Designing a minibinder for an Aerococcus YokE-like PH domain

The target is a YokE-like PH domain-containing protein from Aerococcus.

Target sequence: MNEALKIENINKFFDEIGKPVSTNFVYGYEDPKNSSFLLLGSLSVIDQKYYIAAFFENEIVLAPLTRTGKFQGNYISIPQNQIKDIRVKKGLIQYKVIIDIDNQKYILKCNKFIFNIPWQKENIQHLENNAWYIK

Starting binder sequence: SRARRIADRISRLLLEANRASRRGDDERVEAAFERARRAAVRLRRVTGVTATIRLGNVGQPERVVSPSEEDEDEDD

Here is the predicted structure of the unmutated complex.
């Protein structure tokens, strides 16, 4: 149930779309009570709420995952110049990435510790060290 | 609501594109993905979202979705 959560599968997907990654991605989910990334036209599955989010200097890429943790082939790219603001709220066990687009807030919840996903904590730290590529 | 119905349609079209991609049916991928892009433009008009984003799918060129894009009358 976590096939896409293996780093080699994540690397393969991002290589295939021409946007290679290293430590600049996280696994996250959205709260369905807030503004949904679905409203940006990227979501392909009813009740979809889990993503790999990759942060680049010029864009943020969101790739939705199936309930079994697999990539579906689709993604969206949000150019950084379209993002009004991005803030990261650090909790004890969860980070909230708050992305402000057109005065709507999209929240990605990123748990630091996820069973069998040791790269999540490391990648969050690397993103923190690079200010989540926010400029 | 109109916004939710459009969003649901986009989701179904993207799901069809993914299924067609697994079958290697490139023509159906292209058609479904283009219809999803057009529905995303319509959704932006309904919701007032002005951000330009890119829709992507493995093996396909990215498609730009922007609020200034005109509605196409032949395919809708």
């Amino acid at each position: 149930m976590n096939e896409a959560l293996k780093i080699e599968n994540i690397n393969k997907f991002f290589d295939e779309i021409g946007k290679p990654v290293s430590t600049n991605f996280v696994y996250g989910y959205e709260d369905p009570k807030n503004s949904s990334f679905l409203l940006l036209g990227s979501l392909s599955v009813i009740d979809q709420k889990y993503y790999i989010a990759a942060f680049f200097e010029n864009e943020i890429v969101l790739a939705p995952l199936t309930r079994t943790g697999k990539f579906q082939g689709n993604y969206i790219s949000i150019p950084q110049n379209q993002i009004k603001d991005i803030r990261v709220k650090k909790g004890l066990i969860q980070y909230k990435v708050i992305i402000d687009i057109d005065n709507q807030k999209y929240i990605l919840k990123c748990n630091k510790f996820i069973f069998n996903i040791p790269w999540q904590k490391e990648n969050i730290q690397h993103l923190e060290n690079n200010a989540w590529y926010i400029k | 609501s109109r916004a939710r119905r459009i969003a649901d349609r986009i989701s179904r079209l993207l799901l069809e594109a993914n299924r067609a991609s697994r079958r290697g049916d490139d023509e159906r991928v292209e058609a479904a993905f283009e219809r999803a892009r057009r529905a995303a433009v319509r959704l932006r008009r309904v919701t007032g979202v002005t951000a330009t984003i890119r829709l992507g799918n493995v093996g396909q060129p990215e498609r730009v979705v922007s609020p200034s894009e005109e509605d196409e009358d032949e395919d809708d």

All structures and outcomes here are computed predictions, and none has been checked by experiment.

Q: Binder S11, in helix 1, grazes target L43, S44 and V45. Is S11->E predicted to bind worse than the template, meaning the best design so far?

A: No, predicted binding is about the same, and the template stays. E11 rests against target S44, apparently adding little.

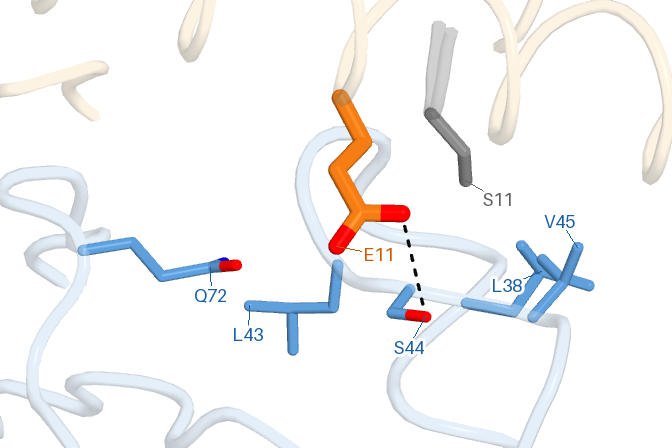
S11->E near target L43, S44 and V45, with the old side chain gray, the new one orange and target residues blue. In every panel, a dashed line is a polar contact in that particular model; the text follows the consensus of the predictions, so the two can differ.

Q: Binder loop residue T52 touches target Q82 and hydrogen-bonds to it through its backbone, while I53, in strand 1, contacts target L40 and I76. True or false: T52->S with I53->Y strengthens predicted binding.

A: False; it gets far weaker, with no reliable pose. Tyrosine may be too bulky for this hydrophobic patch, though serine could share the blame.

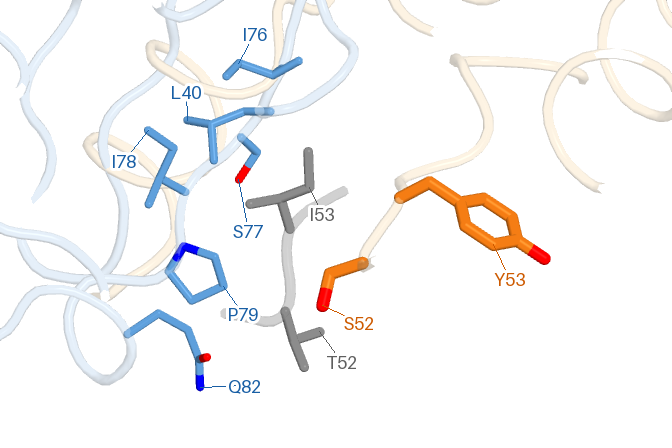
T52->S and I53->Y overlaid on the template's pose, near target L40, I76 and Q82.

Q: Binder L14, in helix 1, brushes target S42 and N74. Would you expect L14->K to bind more poorly?

A: Yes, far more poorly in the model, which cannot place it confidently. Such light contacts do not explain the loss; perhaps the site is too sheltered for a charge.

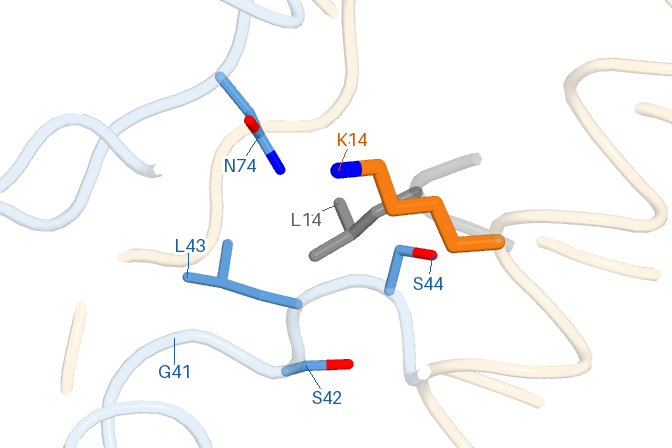
L14->K near target S42 and N74.

Q: Binder loop residue E62 forms a salt bridge with target K19, touches and hydrogen-bonds to target Y75, and lies near the like-charged target E59. Should E62->I be avoided?

A: Yes, predicted binding drops sharply and no clear pose emerges. Isoleucine can form neither polar bond, which probably outweighs any relief of repulsion.

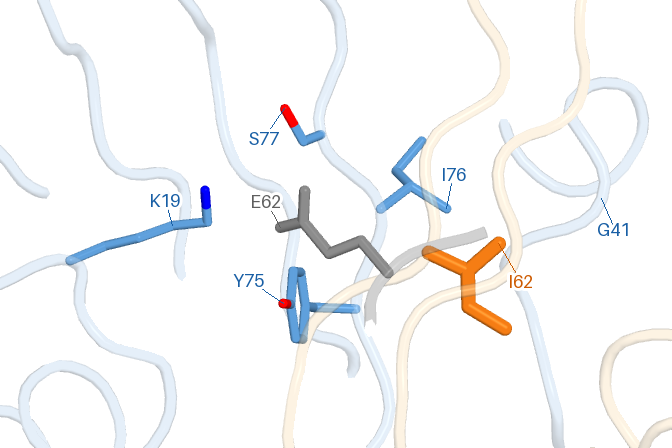
E62->I overlaid on the template's pose, near target K19 and Y75.

Q: Binder L15, in helix 1, has no consistent target partner, while E62 holds target K19 and Y75. Is L15->M with E62->V predicted to bind worse?

A: Yes, far worse, and its placement is uncertain. Losing the glutamate is a plausible cause, though the effect of methionine is not isolated.

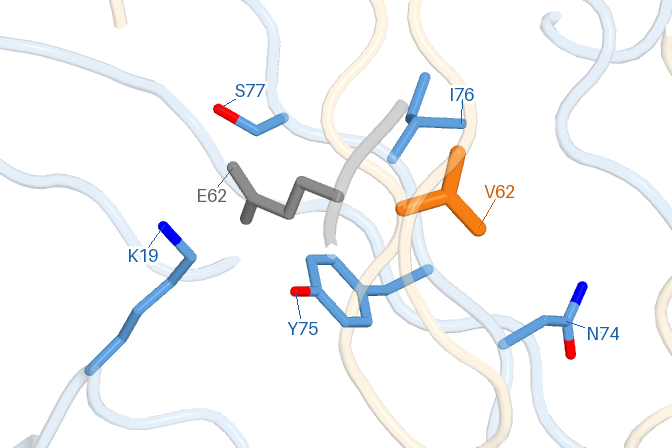
E62->V overlaid on the template's pose, near target K19 and Y75.

Q: In binder strand 1, L55 skims target L40, G41, S42, Y75 and I76, and G56 pairs backbones with target Y75. True or false: L55->F with G56->T strengthens predicted binding.

A: False; it is much weaker, without a dependable pose. Either larger side chain might crowd the paired strands apart.

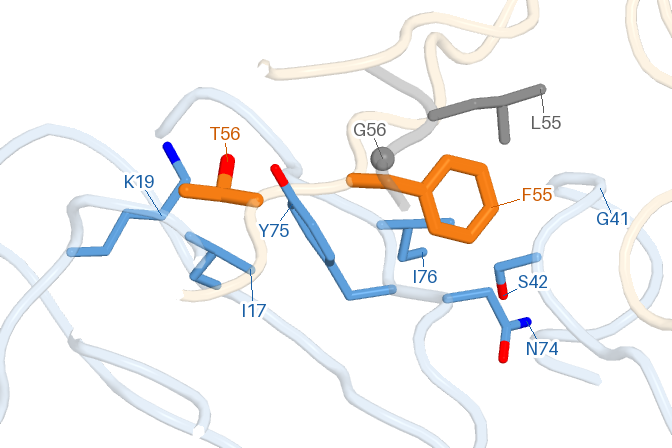
L55->F and G56->T overlaid on the template's pose, near target G41, Y75 and I76.

Q: Binder R44, in helix 2, hydrogen-bonds to the backbone of target L40, and E62 engages target K19 and Y75. Would you expect R44->N with E62->Y to bind more poorly?

A: Yes, the predicted loss is large and the pose unresolved. Asparagine may fall short of that backbone, and tyrosine lacks the charge for a salt bridge.

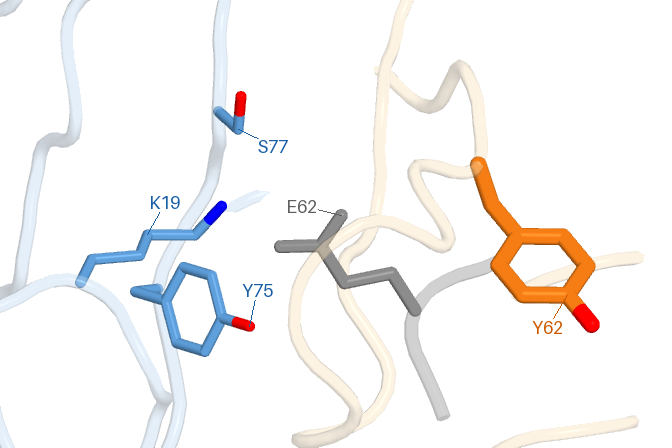
E62->Y overlaid on the template's pose, near target K19, Y75 and S77.

Q: Binder R54, in strand 1, forms a salt bridge with target E59, hydrogen-bonds to target S77 and lies against it and P79. Binder E62 pairs with target K19 and Y75. Should R54->S with E62->F be avoided?

A: Yes, predicted binding falls steeply, leaving no trustworthy pose. Removing both charged side chains probably costs too much polar contact.

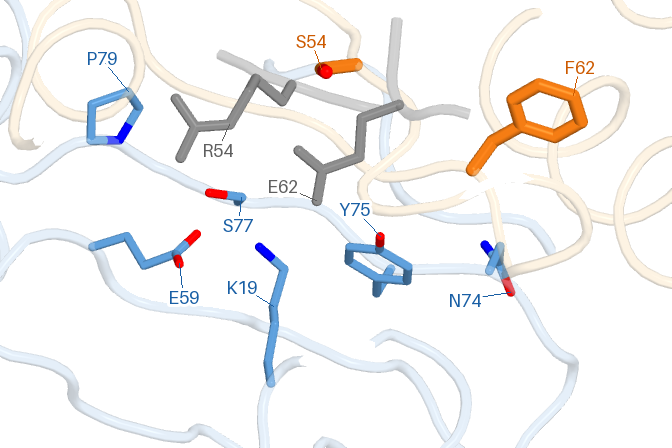
R54->S and E62->F overlaid on the template's pose, near target K19, E59 and S77.

Q: Binder I53 sits against target L40 and I76. Is I53->L predicted to bind worse than the template?

A: No, about the same, so the template stays. Leucine keeps both contacts and reaches target I78, suggesting that either aliphatic shape fits.

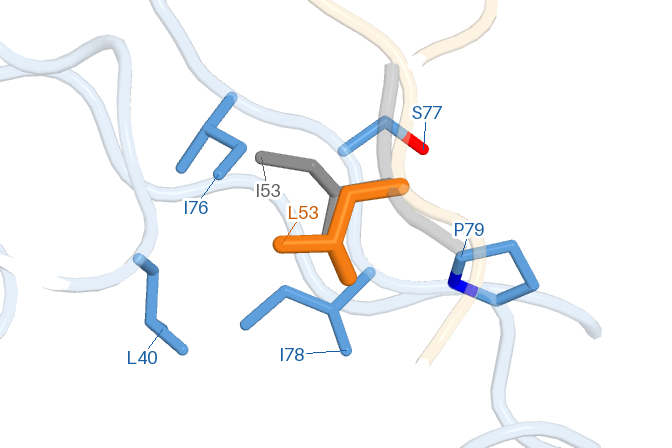
I53->L near target L40, I76 and I78.

Q: The backbone of binder loop residue A51 hydrogen-bonds to target D102. True or false: A51->L strengthens predicted binding.

A: False; it gets weaker. Leucine meets target I78, Q82 and I101 but gives up that bond. Binder I53 also leaves target I76, and R54 loses a hydrogen bond to target S77, so the bulk may displace the neighbouring strand.

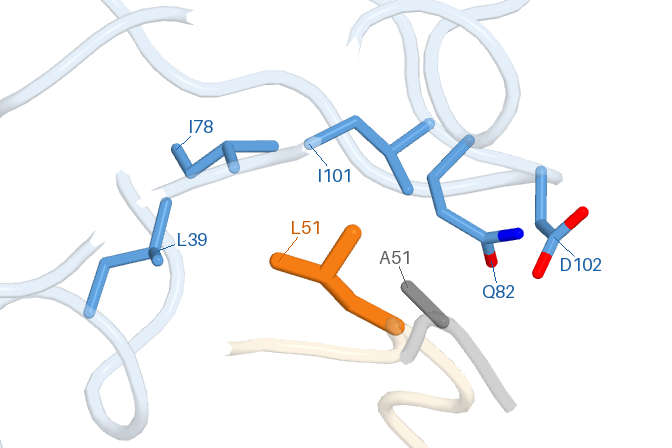
A51->L near target I78, Q82, I101 and D102.

Q: Binder A51 bonds to target D102, and R54 contacts target E59, S77 and P79. Would you expect A51->G with R54->Q to bind more poorly?

A: Yes, predicted binding is far poorer, with no settled pose. Glycine may loosen the loop, and glutamine cannot keep the salt bridge; their effects are not separated.

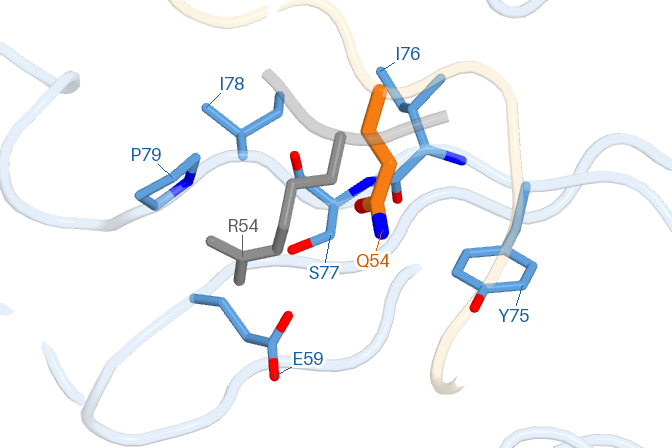
R54->Q overlaid on the template's pose, near target E59, S77 and P79.

Q: Binder S11 grazes target L43, S44 and V45, and loop residue V49 grazes target L40, D102, Q104 and Y106. Should S11->E with V49->N be avoided?

A: No, it boosts predicted binding and becomes the template. E11 brushes target V45 and K49, while N49 rests on target D102, which gains a salt bridge with binder R44. Binder residues 52 to 54 lose some packing. Since S11->E alone is neutral, a polar neighbour for target D102 is the likelier cause, although the mutations may cooperate.

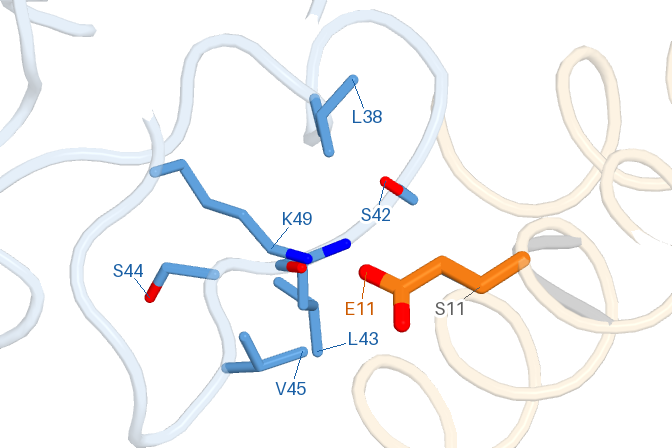
S11->E near target S44, V45 and K49.

Q: Binder A51 bonds to target D102, and E62 to target K19 and Y75. Is A51->S with E62->I predicted to bind worse than the new template?

A: Yes, far worse. The binder adopts a different pose, with S51 hydrogen-bonded to target K96 and I62 lacking a lasting partner. This fits the earlier loss from E62->I alone.

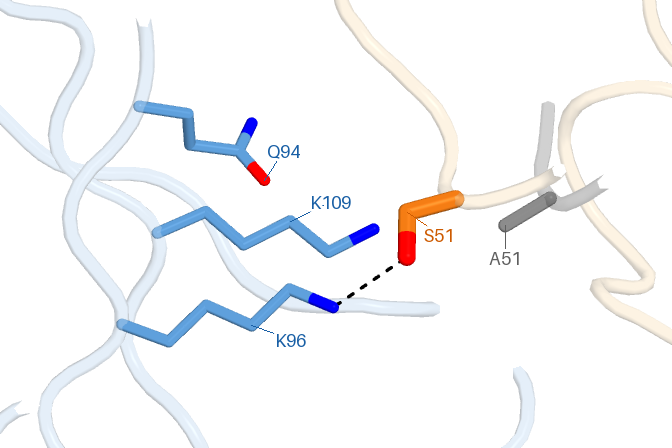
A51->S near target Q94, K96 and K109, with the old binder overlaid on the new pose.

Q: Binder N49 touches target D102, while N57, in strand 1, touches target N74 and hydrogen-bonds to its backbone. True or false: N49->G with N57->K strengthens predicted binding.

A: False; it weakens greatly. The pose shifts, and both new residues make only glancing contact. The helices gain contacts, but binder I53 leaves target L40, suggesting a poorly seated strand.

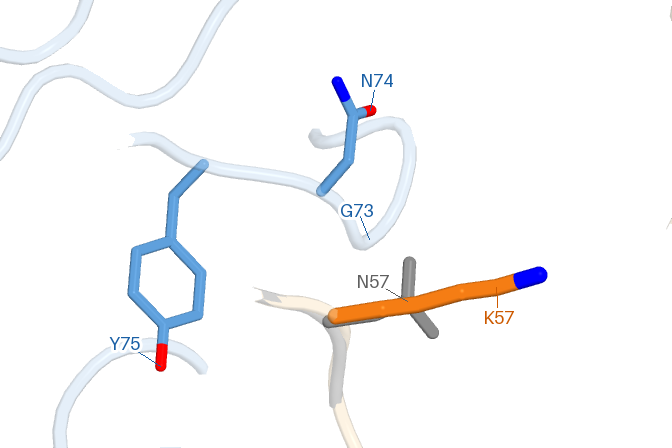
N57->K near target G73, N74 and Y75.

Q: Binder L43, in helix 2, lies against target L39 and G41, and A51 bonds to target D102. Would you expect L43->F with A51->L to bind more poorly?

A: Yes, by a wide predicted margin. In a shifted pose, F43 meets target L38, and L51 meets target Q82 and I101. Binder R44 loses its salt bridge and I53 its hold on target L40, perhaps because of the added bulk.

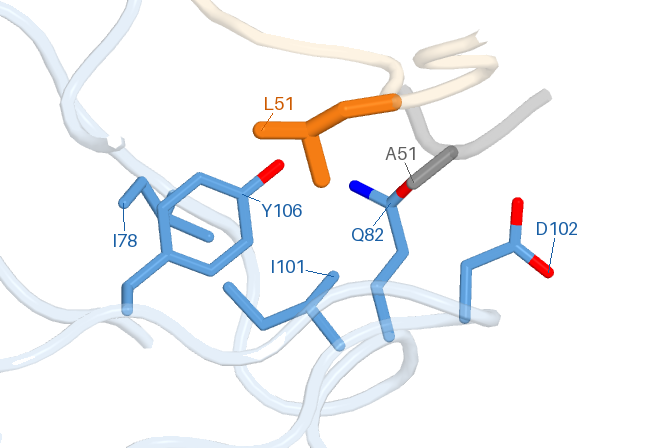
A51->L near target Q82, I101 and D102.

Q: Binder N18, in helix 1, hydrogen-bonds to the backbone of target Q72, and G56 pairs with target Y75. Should N18->H with G56->F be avoided?

A: Yes, predicted binding drops heavily, and the model finds no convincing placement. A ring may not fit where glycine sits, though histidine could also contribute.

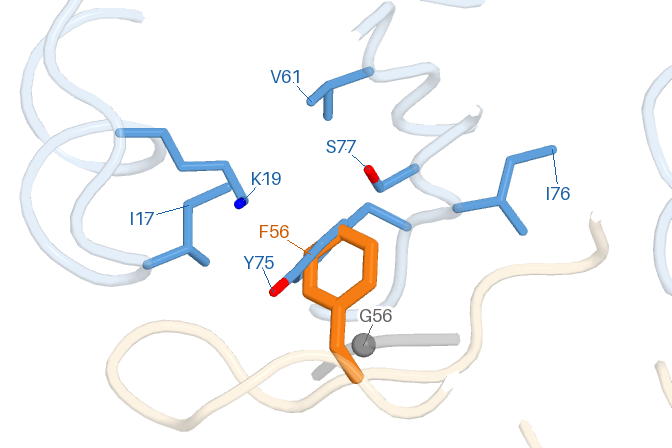
G56->F overlaid on the template's pose, near target I17, K19 and Y75.

Q: Binder I10, in helix 1, contacts target G41, and the T52 backbone bonds to target Q82. Is I10->L with T52->V predicted to bind worse?

A: No, it is predicted to bind better and becomes the template. L10 meets target L39, which binder L43 releases, and V52 keeps the backbone bond. Target N74 now hydrogen-bonds to binder N18 instead of N57. Leucine may suit the hydrophobic helix and valine the extended backbone, but neither earns credit alone.

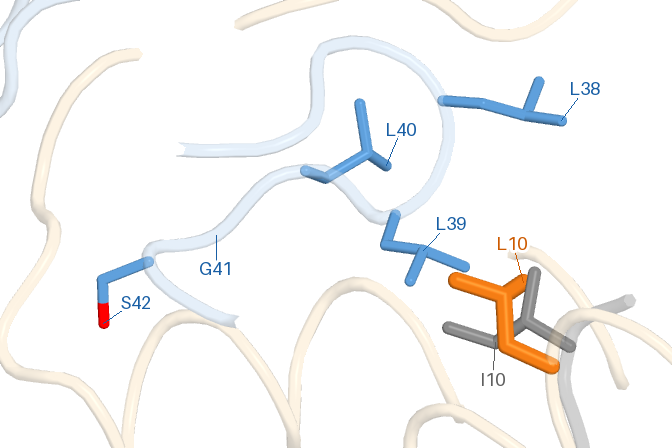
I10->L near target L38, L39 and G41.

Q: Binder N57 now only rests against target N74. True or false: N57->F strengthens predicted binding.

A: True, it improves, and this design becomes the template. F57 covers target G73 and N74, and binder V58 trades target F13 for I17, although N18 loses its bond to target N74. The ring probably adds packing surface at little cost, since N57 no longer hydrogen-bonds to the target.

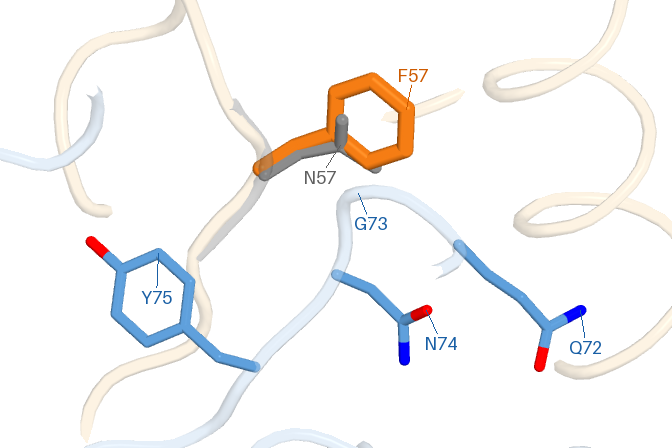
N57->F near target G73 and N74.

Q: Binder R54 now holds target S77 only backbone to backbone. Would you expect R54->H to bind more poorly?

A: Yes, predicted binding is far poorer and the pose uncertain. The backbone bond does not explain this, as histidine could make it too. Arginine's charge may help offset the repulsion between target E59 and binder E62.

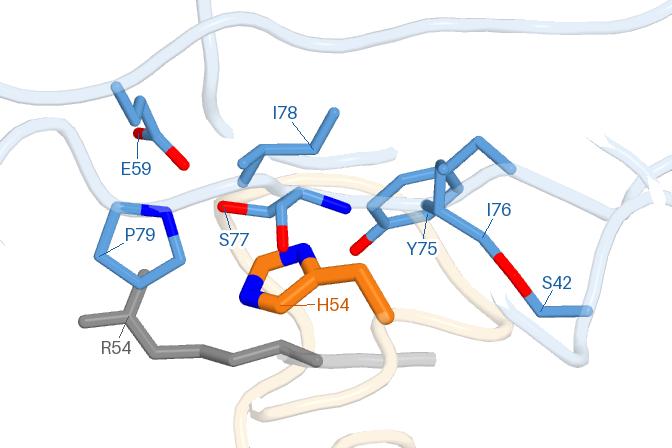
R54->H overlaid on the template's pose, near target E59, S77 and P79.

The best design carries I10->L, S11->E, V49->N, T52->V and N57->F, and is predicted to bind far better than the start, with a confidently modelled interface.

Final binder sequence: SRARRIADRLERLLLEANRASRRGDDERVEAAFERARRAAVRLRRVTGNTAVIRLGFVGQPERVVSPSEEDEDEDD

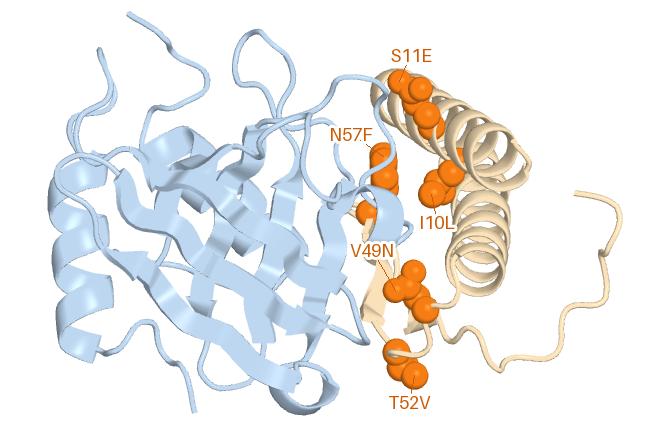
The final complex, with the target pale blue, the binder pale orange and side chains that differ from the start as orange spheres.

The predictions favor a binder whose backbone at R54, G56 and V58 pairs with target S77, Y75 and G73. Around that strand they favor arginine at binder position 54, an aromatic ring at 57, isoleucine or leucine at 53 against target L40, and glutamate at 62 for target K19 and Y75. Target D102 is best served by binder R44 and a compact loop of N49, T50 and A51. In binder helix 1, nonpolar A7, L10 and L14 meet target L38, G41 and N74, while N18 bonds to target Q72.

The predictions argue against lysine at binder position 14, leucine at 51, histidine at 54 and loss of the glutamate at 62. Tyrosine at 53 and larger residues at 56 also look unfavorable, though that evidence comes only from paired mutations.